# Antibody Fv edits against an archaeal TGS domain protein

The surface covered by this antibody Fv is mostly loop, with short stretches of strand, and mixes charged side chains with nonpolar patches. It belongs to a TGS domain protein from unclassified Candidatus Bathyarchaeota.

Target sequence: MFKILNMIRVYTKEPGEREPSSKPFILRKDTTIMDLARQIHSDFYENFSYAKVWSKRLPFSPQKVGPAFILEDGDVVEIHTK

Starting Fv: VH: QVQLTESGPGLVAPSQSLSITCTVSGFSLTDYSVHWVRQPPGKGLEWLVVIYVTGITHYNSALKSRLSISKDNSKSQVFLKMNSLQTDDTAMYYCARNNPMDYWGQGTTLTVSS VL: DIELTQSPATLSVTPGDSVSLSCRASQSVLNSLHWYQQKSHESPRLLIKYVAQSLSGIPSRFSGSGSGTDFTLSINSVETEDFGMYFCQQNYNFTLTFGGGTKLEIK

Predicted complex (target, then binder):
Amino acid sequence: MFKILNMIRVYTKEPGEREPSSKPFILRKDTTIMDLARQIHSDFYENFSYAKVWSKRLPFSPQKVGPAFILEDGDVVEIHTK
Amino acid sequence: QVQLTESGPGLVAPSQSLSITCTVSGFSLTDYSVHWVRQPPGKGLEWLVVIYVTGITHYNSALKSRLSISKDNSKSQVFLKMNSLQTDDTAMYYCARNNPMDYWGQGTTLTVSS
Amino acid sequence: DIELTQSPATLSVTPGDSVSLSCRASQSVLNSLHWYQQKSHESPRLLIKYVAQSLSGIPSRFSGSGSGTDFTLSINSVETEDFGMYFCQQNYNFTLTFGGGTKLEIK
């Protein structure tokens, strides 16, 4: 059902927490880490340093990634600020 | 089998425009982004542009005024246009899938010569 | 733009030698650094993504290491099929860049 609308589900994780959020952000395909940071809070966008991503497409998770990393359905993202 | 194939005019005169087509098979343009990368003879690789799944694009800033990318998902084709060609635009032109680019076409040679 | 500087420009080696190819970024790219091989008259081939993650079908003699600004591609016991060009590439930001390449050639 969800993929019918060109949408993805991306979960967030706070630094220091063990579990990701129970509710995802609903985002369009091609959404970047920076786009997500902007949707969470302007401080995350303005003070972005890096993100950790857990993704099924990666053989290793998490990976530290920059602002242009493209998100996919089911990704878990932990944003780190300066 | 994932395959990308470039086709273009081969030889063009200076000041004219380039149109090259990347035809893909084995995957959908609704699932993967496509990039254009060029390589002048004997030189390294220069990234030109990407078109993402939803049609969002990013261009090499040095070339943005001369480049245009588009696609037709139903035809499995990606199109690159470049205006105001000069001799230093002579290169092999590749299309490639994903980021980082996991599948590449065999390339098409463009020669810009008067 | 993030500049990637590869060194040396050329490595001349005998099959069986082990070598390291260097890529240095003008600013941190974290782990967003990838390696490609290009043999003569062929298209580039992705070898390693995200510093150290080998693609399926890549020989185990290829490995990557590094982080931030300094990265290394290592080839343990070079084989004759390994000669060619090697490029690093970053996708940390929206403008992708390649290094200038290192030519691996037979001594």

All structures and binding changes here were predicted by computation, and none was observed experimentally. HC and LC mark the binder's heavy and light chains, each numbered sequentially. Every design was built on the current lead, initially the starting Fv, and compared with it.

## LC Asn31Tyr + Ser32Pro

In CDR-L1, Asn31 grazed target Gln63 and Lys64, and Ser32 grazed target Lys64, Val65 and Gly66. The design ranked far worse and could not be placed reliably. Tyrosine's bulk or proline's backbone constraint may have disturbed the loop.

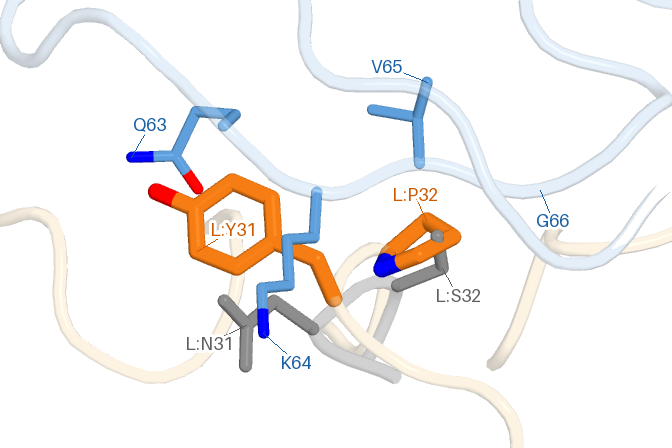
LC Asn31Tyr + Ser32Pro overlaid on the earlier pose by target Gln63 to Gly66, with old side chains gray, new ones orange and target residues blue. Throughout, dashed lines are the polar contacts of just the one model drawn; the text counts only contacts that most of the models share.

## HC Asp31Thr + Tyr52Lys

Asp31 in CDR-H1 formed a salt bridge with target Lys29, while Tyr52 in CDR-H2 lay against target Asp30 and Ile70. This pair ranked far worse, with no dependable pose. Losing either the charge pairing or the aromatic packing could explain it.

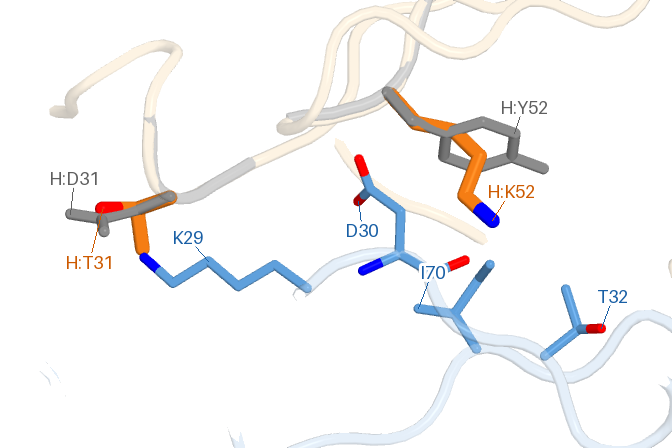
HC Asp31Thr + Tyr52Lys overlaid on the earlier pose near target Lys29, Asp30 and Ile70.

## LC Tyr50Ile + Phe94Ser

Tyr50 in CDR-L2 rested on target Leu58 and Phe69; Phe94 in CDR-L3 covered target Thr32, Pro67 and Ala68. The ranking was far worse and the placement uncertain. Removing both rings probably cost too much packing.

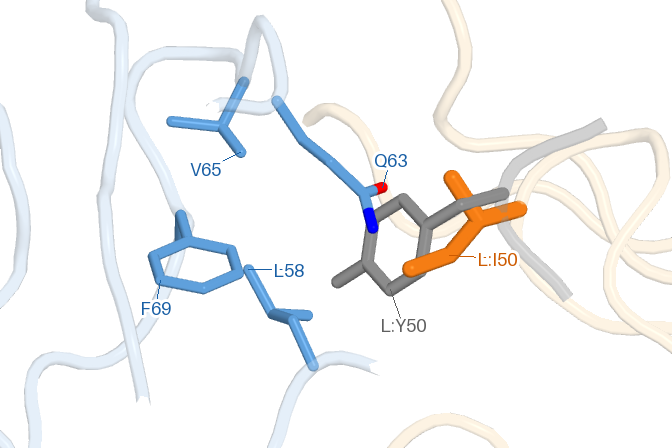
LC Tyr50Ile beside target Leu58, Gln63, Val65 and Phe69.

## LC Tyr50Val

Here only the ring against target Leu58 and Phe69 was replaced. The design ranked far worse, without a trustworthy pose. In this background, valine may have been too short to maintain the packing.

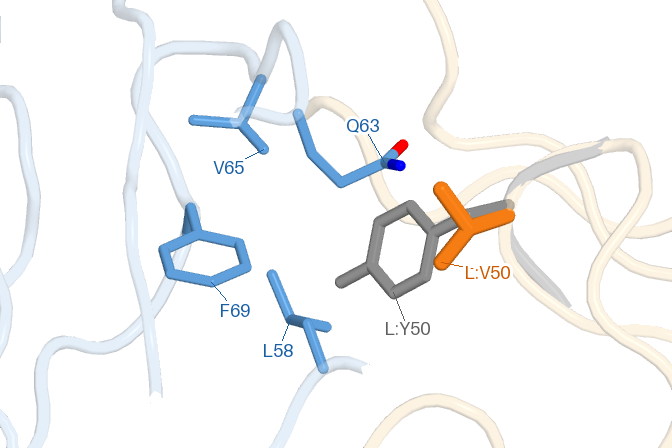
LC Tyr50Val overlaid on the earlier pose near target Leu58 and Phe69.

## HC Val53Ile

Val53 in CDR-H2 touched target Lys29 and hydrogen-bonded through its backbone to target Asp30. One added carbon ranked far worse and left the pose unresolved, perhaps because the fit there was already tight.

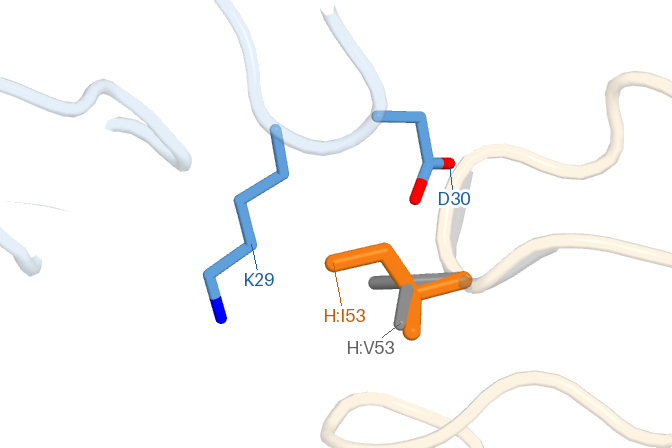
HC Val53Ile overlaid on the earlier pose by target Lys29 and Asp30.

## LC Asn93Phe

Asn93 in CDR-L3 only brushed target Ala68. Phenylalanine ranked far worse, and no reliable complex emerged. So light an original contact offered little explanation.

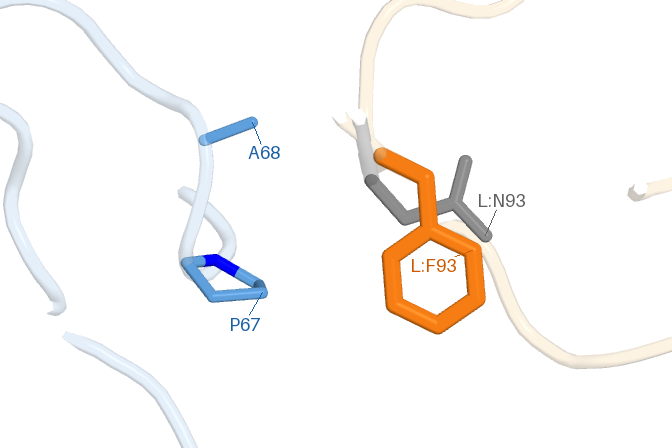
LC Asn93Phe near target Pro67 and Ala68.

## LC Leu30Met

Leu30 in CDR-L1 sat against target Tyr50 and Val65. With methionine the design ranked better and became the current lead.

Met30 kept target Tyr50 and exchanged Val65 for Lys64. LC Asn31 gained packing and a backbone-to-backbone hydrogen bond with target Lys64, and LC Gln53 bonded to the backbone of target Phe60. The flexible, unbranched side chain plausibly let its neighbors settle closer.

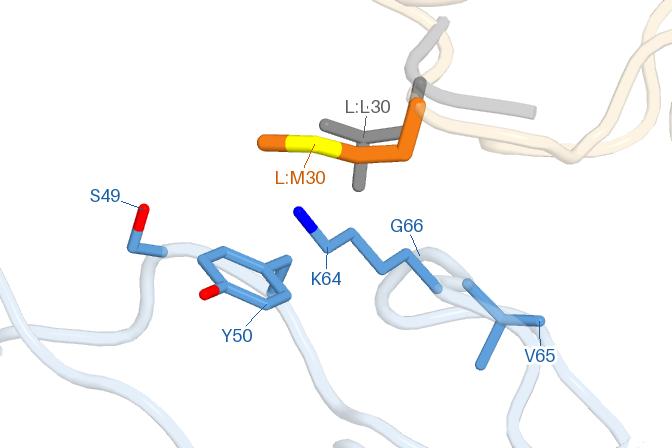
LC Leu30Met among target Tyr50, Lys64 and Val65.

## HC Tyr52Arg + LC Tyr50Val

HC Tyr52 contacted target Asp30 and Ile70, while LC Tyr50 now covered target Leu58, Gln63, Val65 and Phe69. The combination ranked worse.

Arg52 formed salt bridges with target Asp30 and Asp35, but the pose shifted, HC Thr54 lost its hydrogen bonds to target Asp30, and Val50 scarcely reached the target. The new charge pairs apparently did not make up for those losses.

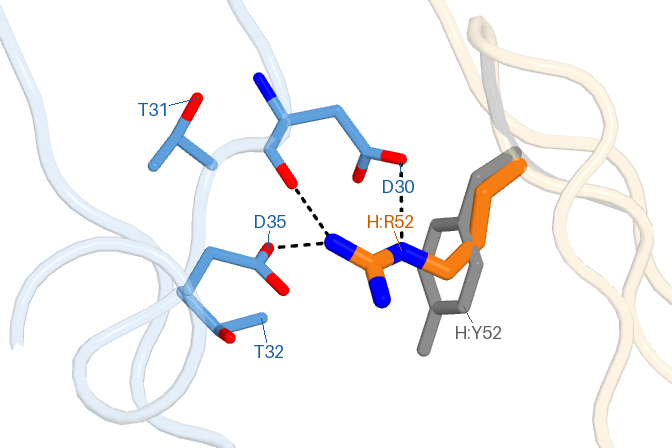
HC Tyr52Arg near target Asp30 and Asp35, with the old binder overlaid on the new pose.

## LC Tyr92Phe

Tyr92 in CDR-L3 lay along target Val65, Gly66 and Pro67 and hydrogen-bonded to the backbone of target Ser49. Dropping its hydroxyl produced a design that ranked better and took over as the current lead.

Phe92 gave up the Ser49 bond but kept the packing and the backbone-to-backbone bond with target Ala68. The hydroxyl may have cost more to strip of water than its bond returned.

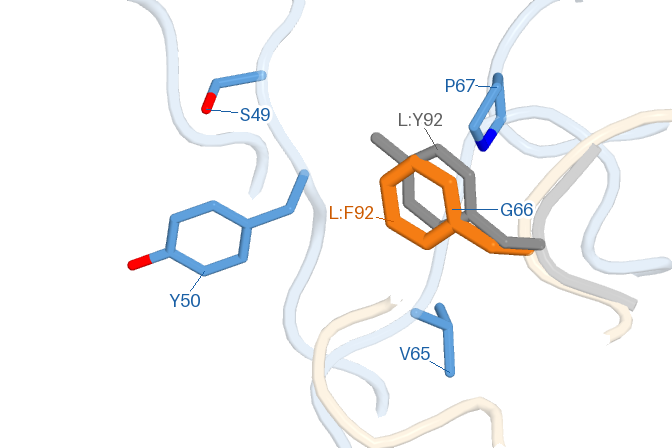
LC Tyr92Phe beside target Ser49 and Val65 to Pro67.

## HC Tyr52Thr + LC Asn93Arg

HC Tyr52 still bridged target Asp30 and Ile70, and LC Asn93 skimmed target Pro67 and Ala68. Together the edits ranked far worse.

Thr52 retained only Asp30, and Arg93 leaned on Pro67. CDR-H2 contacts rearranged, and LC Asn31 lost packing and a hydrogen bond at target Lys64. Either edit could have been responsible.

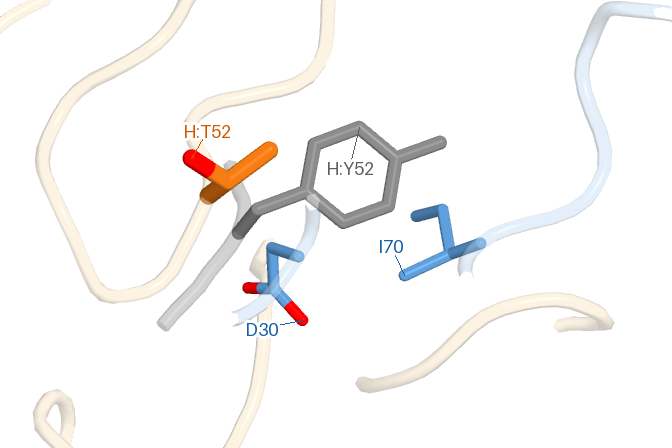
HC Tyr52Thr near target Asp30 and Ile70.

## LC Asn31Gln + Tyr50Val

Asn31 held target Lys64 through packing and hydrogen bonds, and Tyr50 touched target Leu58, Gln63 and Val65. This design ranked better, and both edits entered the current lead.

Gln31 still engaged Lys64, though without the backbone-to-backbone bond, and also reached target Phe60. Val50 met Phe60 and Gln63. Since valine had ranked poorly in earlier backgrounds, the longer glutamine and smaller valine may have complemented each other around Phe60, but neither edit was isolated here.

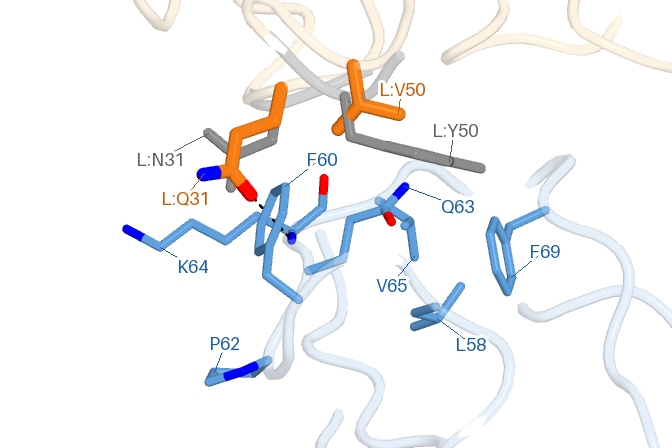
LC Asn31Gln + Tyr50Val around target Phe60, Gln63 and Lys64.

## LC Gln31Asn + Phe94Ser

Gln31 spanned target Phe60 and Lys64, and Phe94 covered target Thr32, Pro67 and Ala68. The pair ranked far worse, with no credible pose. Shortening the amide or losing the ring could each have loosened the fit.

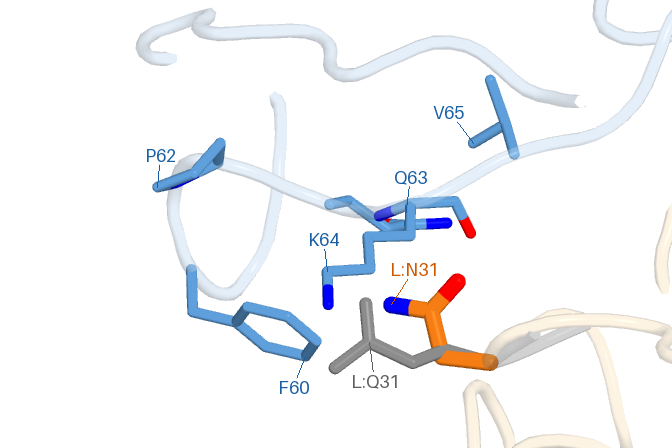
LC Gln31Asn overlaid on the earlier pose near target Phe60 and Lys64.

## LC Met30Leu

Met30 rested on target Tyr50 and Lys64. Restoring leucine ranked far worse. It touched the same residues, but LC Gln31 no longer packed against target Lys64, consistent with a branched side chain hindering its neighbor.

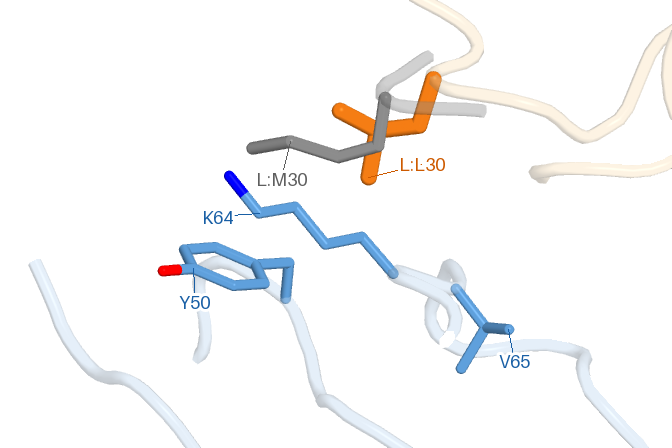
LC Met30Leu by target Tyr50, Lys64 and Val65.

## LC Asn91Ser

Asn91 in CDR-L3 made only glancing contact with target Ala68. Serine ranked worse and had no persistent target contact. Asparagine may have helped shape the loop, though the contacts could not show that.

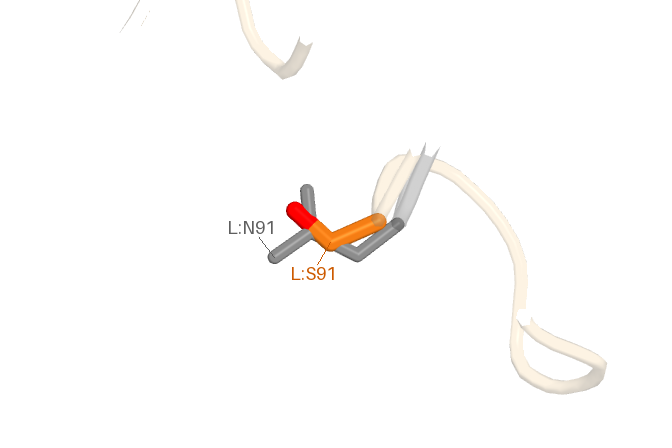
LC Asn91Ser, with no target residue close enough to draw.

## LC Asn93Met

Asn93 remained in light contact with target Pro67 and Ala68. The methionine design ranked far worse. Met93 packed against Pro67, while LC Gln31 lost its packing on target Lys64. With phenylalanine and arginine also appearing in poorer designs, larger side chains here may have displaced the light chain.

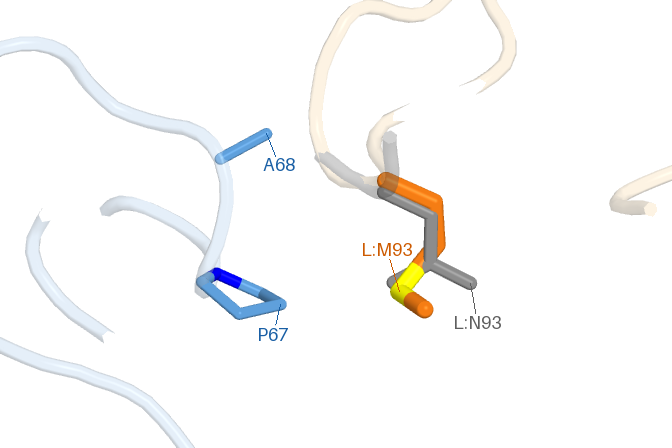
LC Asn93Met beside target Pro67 and Ala68.

## LC Phe92Trp

Phe92 now touched target Tyr50 as well as Val65 to Pro67, with its backbone bonded to target Ala68. Tryptophan ranked worse.

It kept the packing but lost that bond, and LC Gln31 and Gln53 stopped packing against target Lys64 and Phe60, respectively. The larger ring probably pushed the surfaces slightly apart.

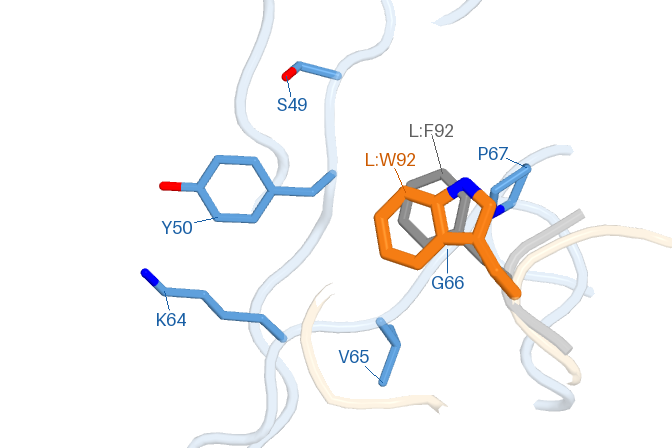
LC Phe92Trp against target Tyr50 and Val65 to Pro67.

## LC Phe92Tyr

This edit returned a hydroxyl to the ring lying on target Tyr50 and Val65 to Pro67. It ranked far worse. The bond to the target Ser49 backbone reappeared, but packing on target Tyr50 vanished, again suggesting that a plain nonpolar ring suited this patch.

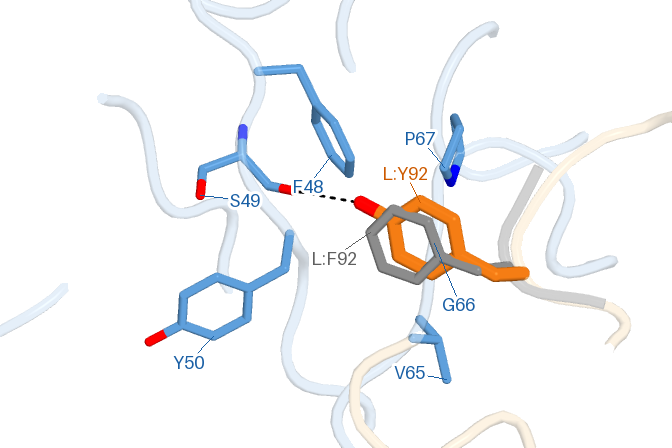
LC Phe92Tyr near target Ser49, Tyr50 and Val65 to Pro67.

## LC Ser32Tyr

Ser32 lightly touched target Lys64, Val65 and Gly66. With tyrosine, the design ranked far worse and its placement was uncertain. There was probably too little room for a ring.

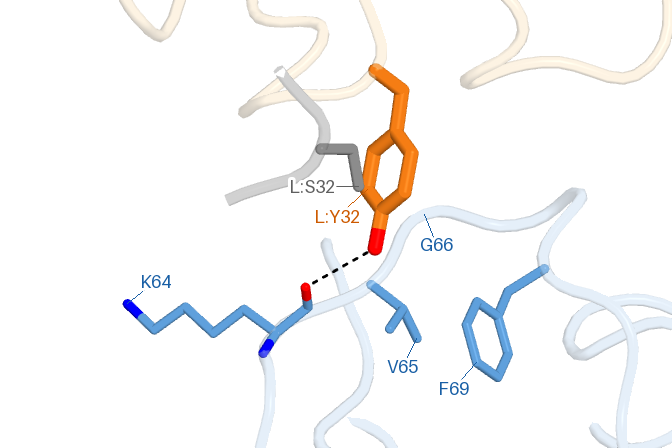
LC Ser32Tyr overlaid on the earlier pose by target Lys64 to Gly66.

## The final design and what the target wants

The best design carried LC Leu30Met + Asn31Gln + Tyr50Val + Tyr92Phe. It ranked far better than the start, with a confidently predicted interface.

Final Fv: VH: QVQLTESGPGLVAPSQSLSITCTVSGFSLTDYSVHWVRQPPGKGLEWLVVIYVTGITHYNSALKSRLSISKDNSKSQVFLKMNSLQTDDTAMYYCARNNPMDYWGQGTTLTVSS VL: DIELTQSPATLSVTPGDSVSLSCRASQSVMQSLHWYQQKSHESPRLLIKVVAQSLSGIPSRFSGSGSGTDFTLSINSVETEDFGMYFCQQNFNFTLTFGGGTKLEIK

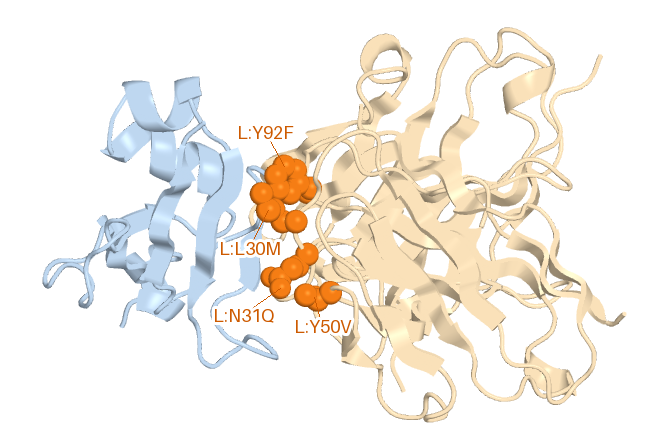
The final complex, with the target pale blue, the binder pale orange and changed side chains as orange spheres.

On the heavy chain, the predictions favored keeping CDR-H2 intact: Tyr52 against target Asp30 and Ile70, with compact Val53 and Thr54 packing on target Lys29 and hydrogen-bonding to Asp30. HC Tyr52 was only ever replaced alongside another edit, so its own importance remained uncertain.

On the light chain, they favored flexible Met30 against target Tyr50 and Lys64, and Gln31 paired with small, nonpolar Val50 around target Phe60, which LC Gln53 also touched. The target stretch from Val65 to Ala68 suited nonpolar rings at LC 92 and 94, although Phe94 was never edited alone.

The predictions disfavored added bulk at HC 53, LC 32 and LC 93, serine at LC 91, a hydroxyl or larger ring at LC 92, and LC Val50 without its accompanying edits. New salt bridges or hydrogen bonds did not ensure a better ranking when existing contacts were lost.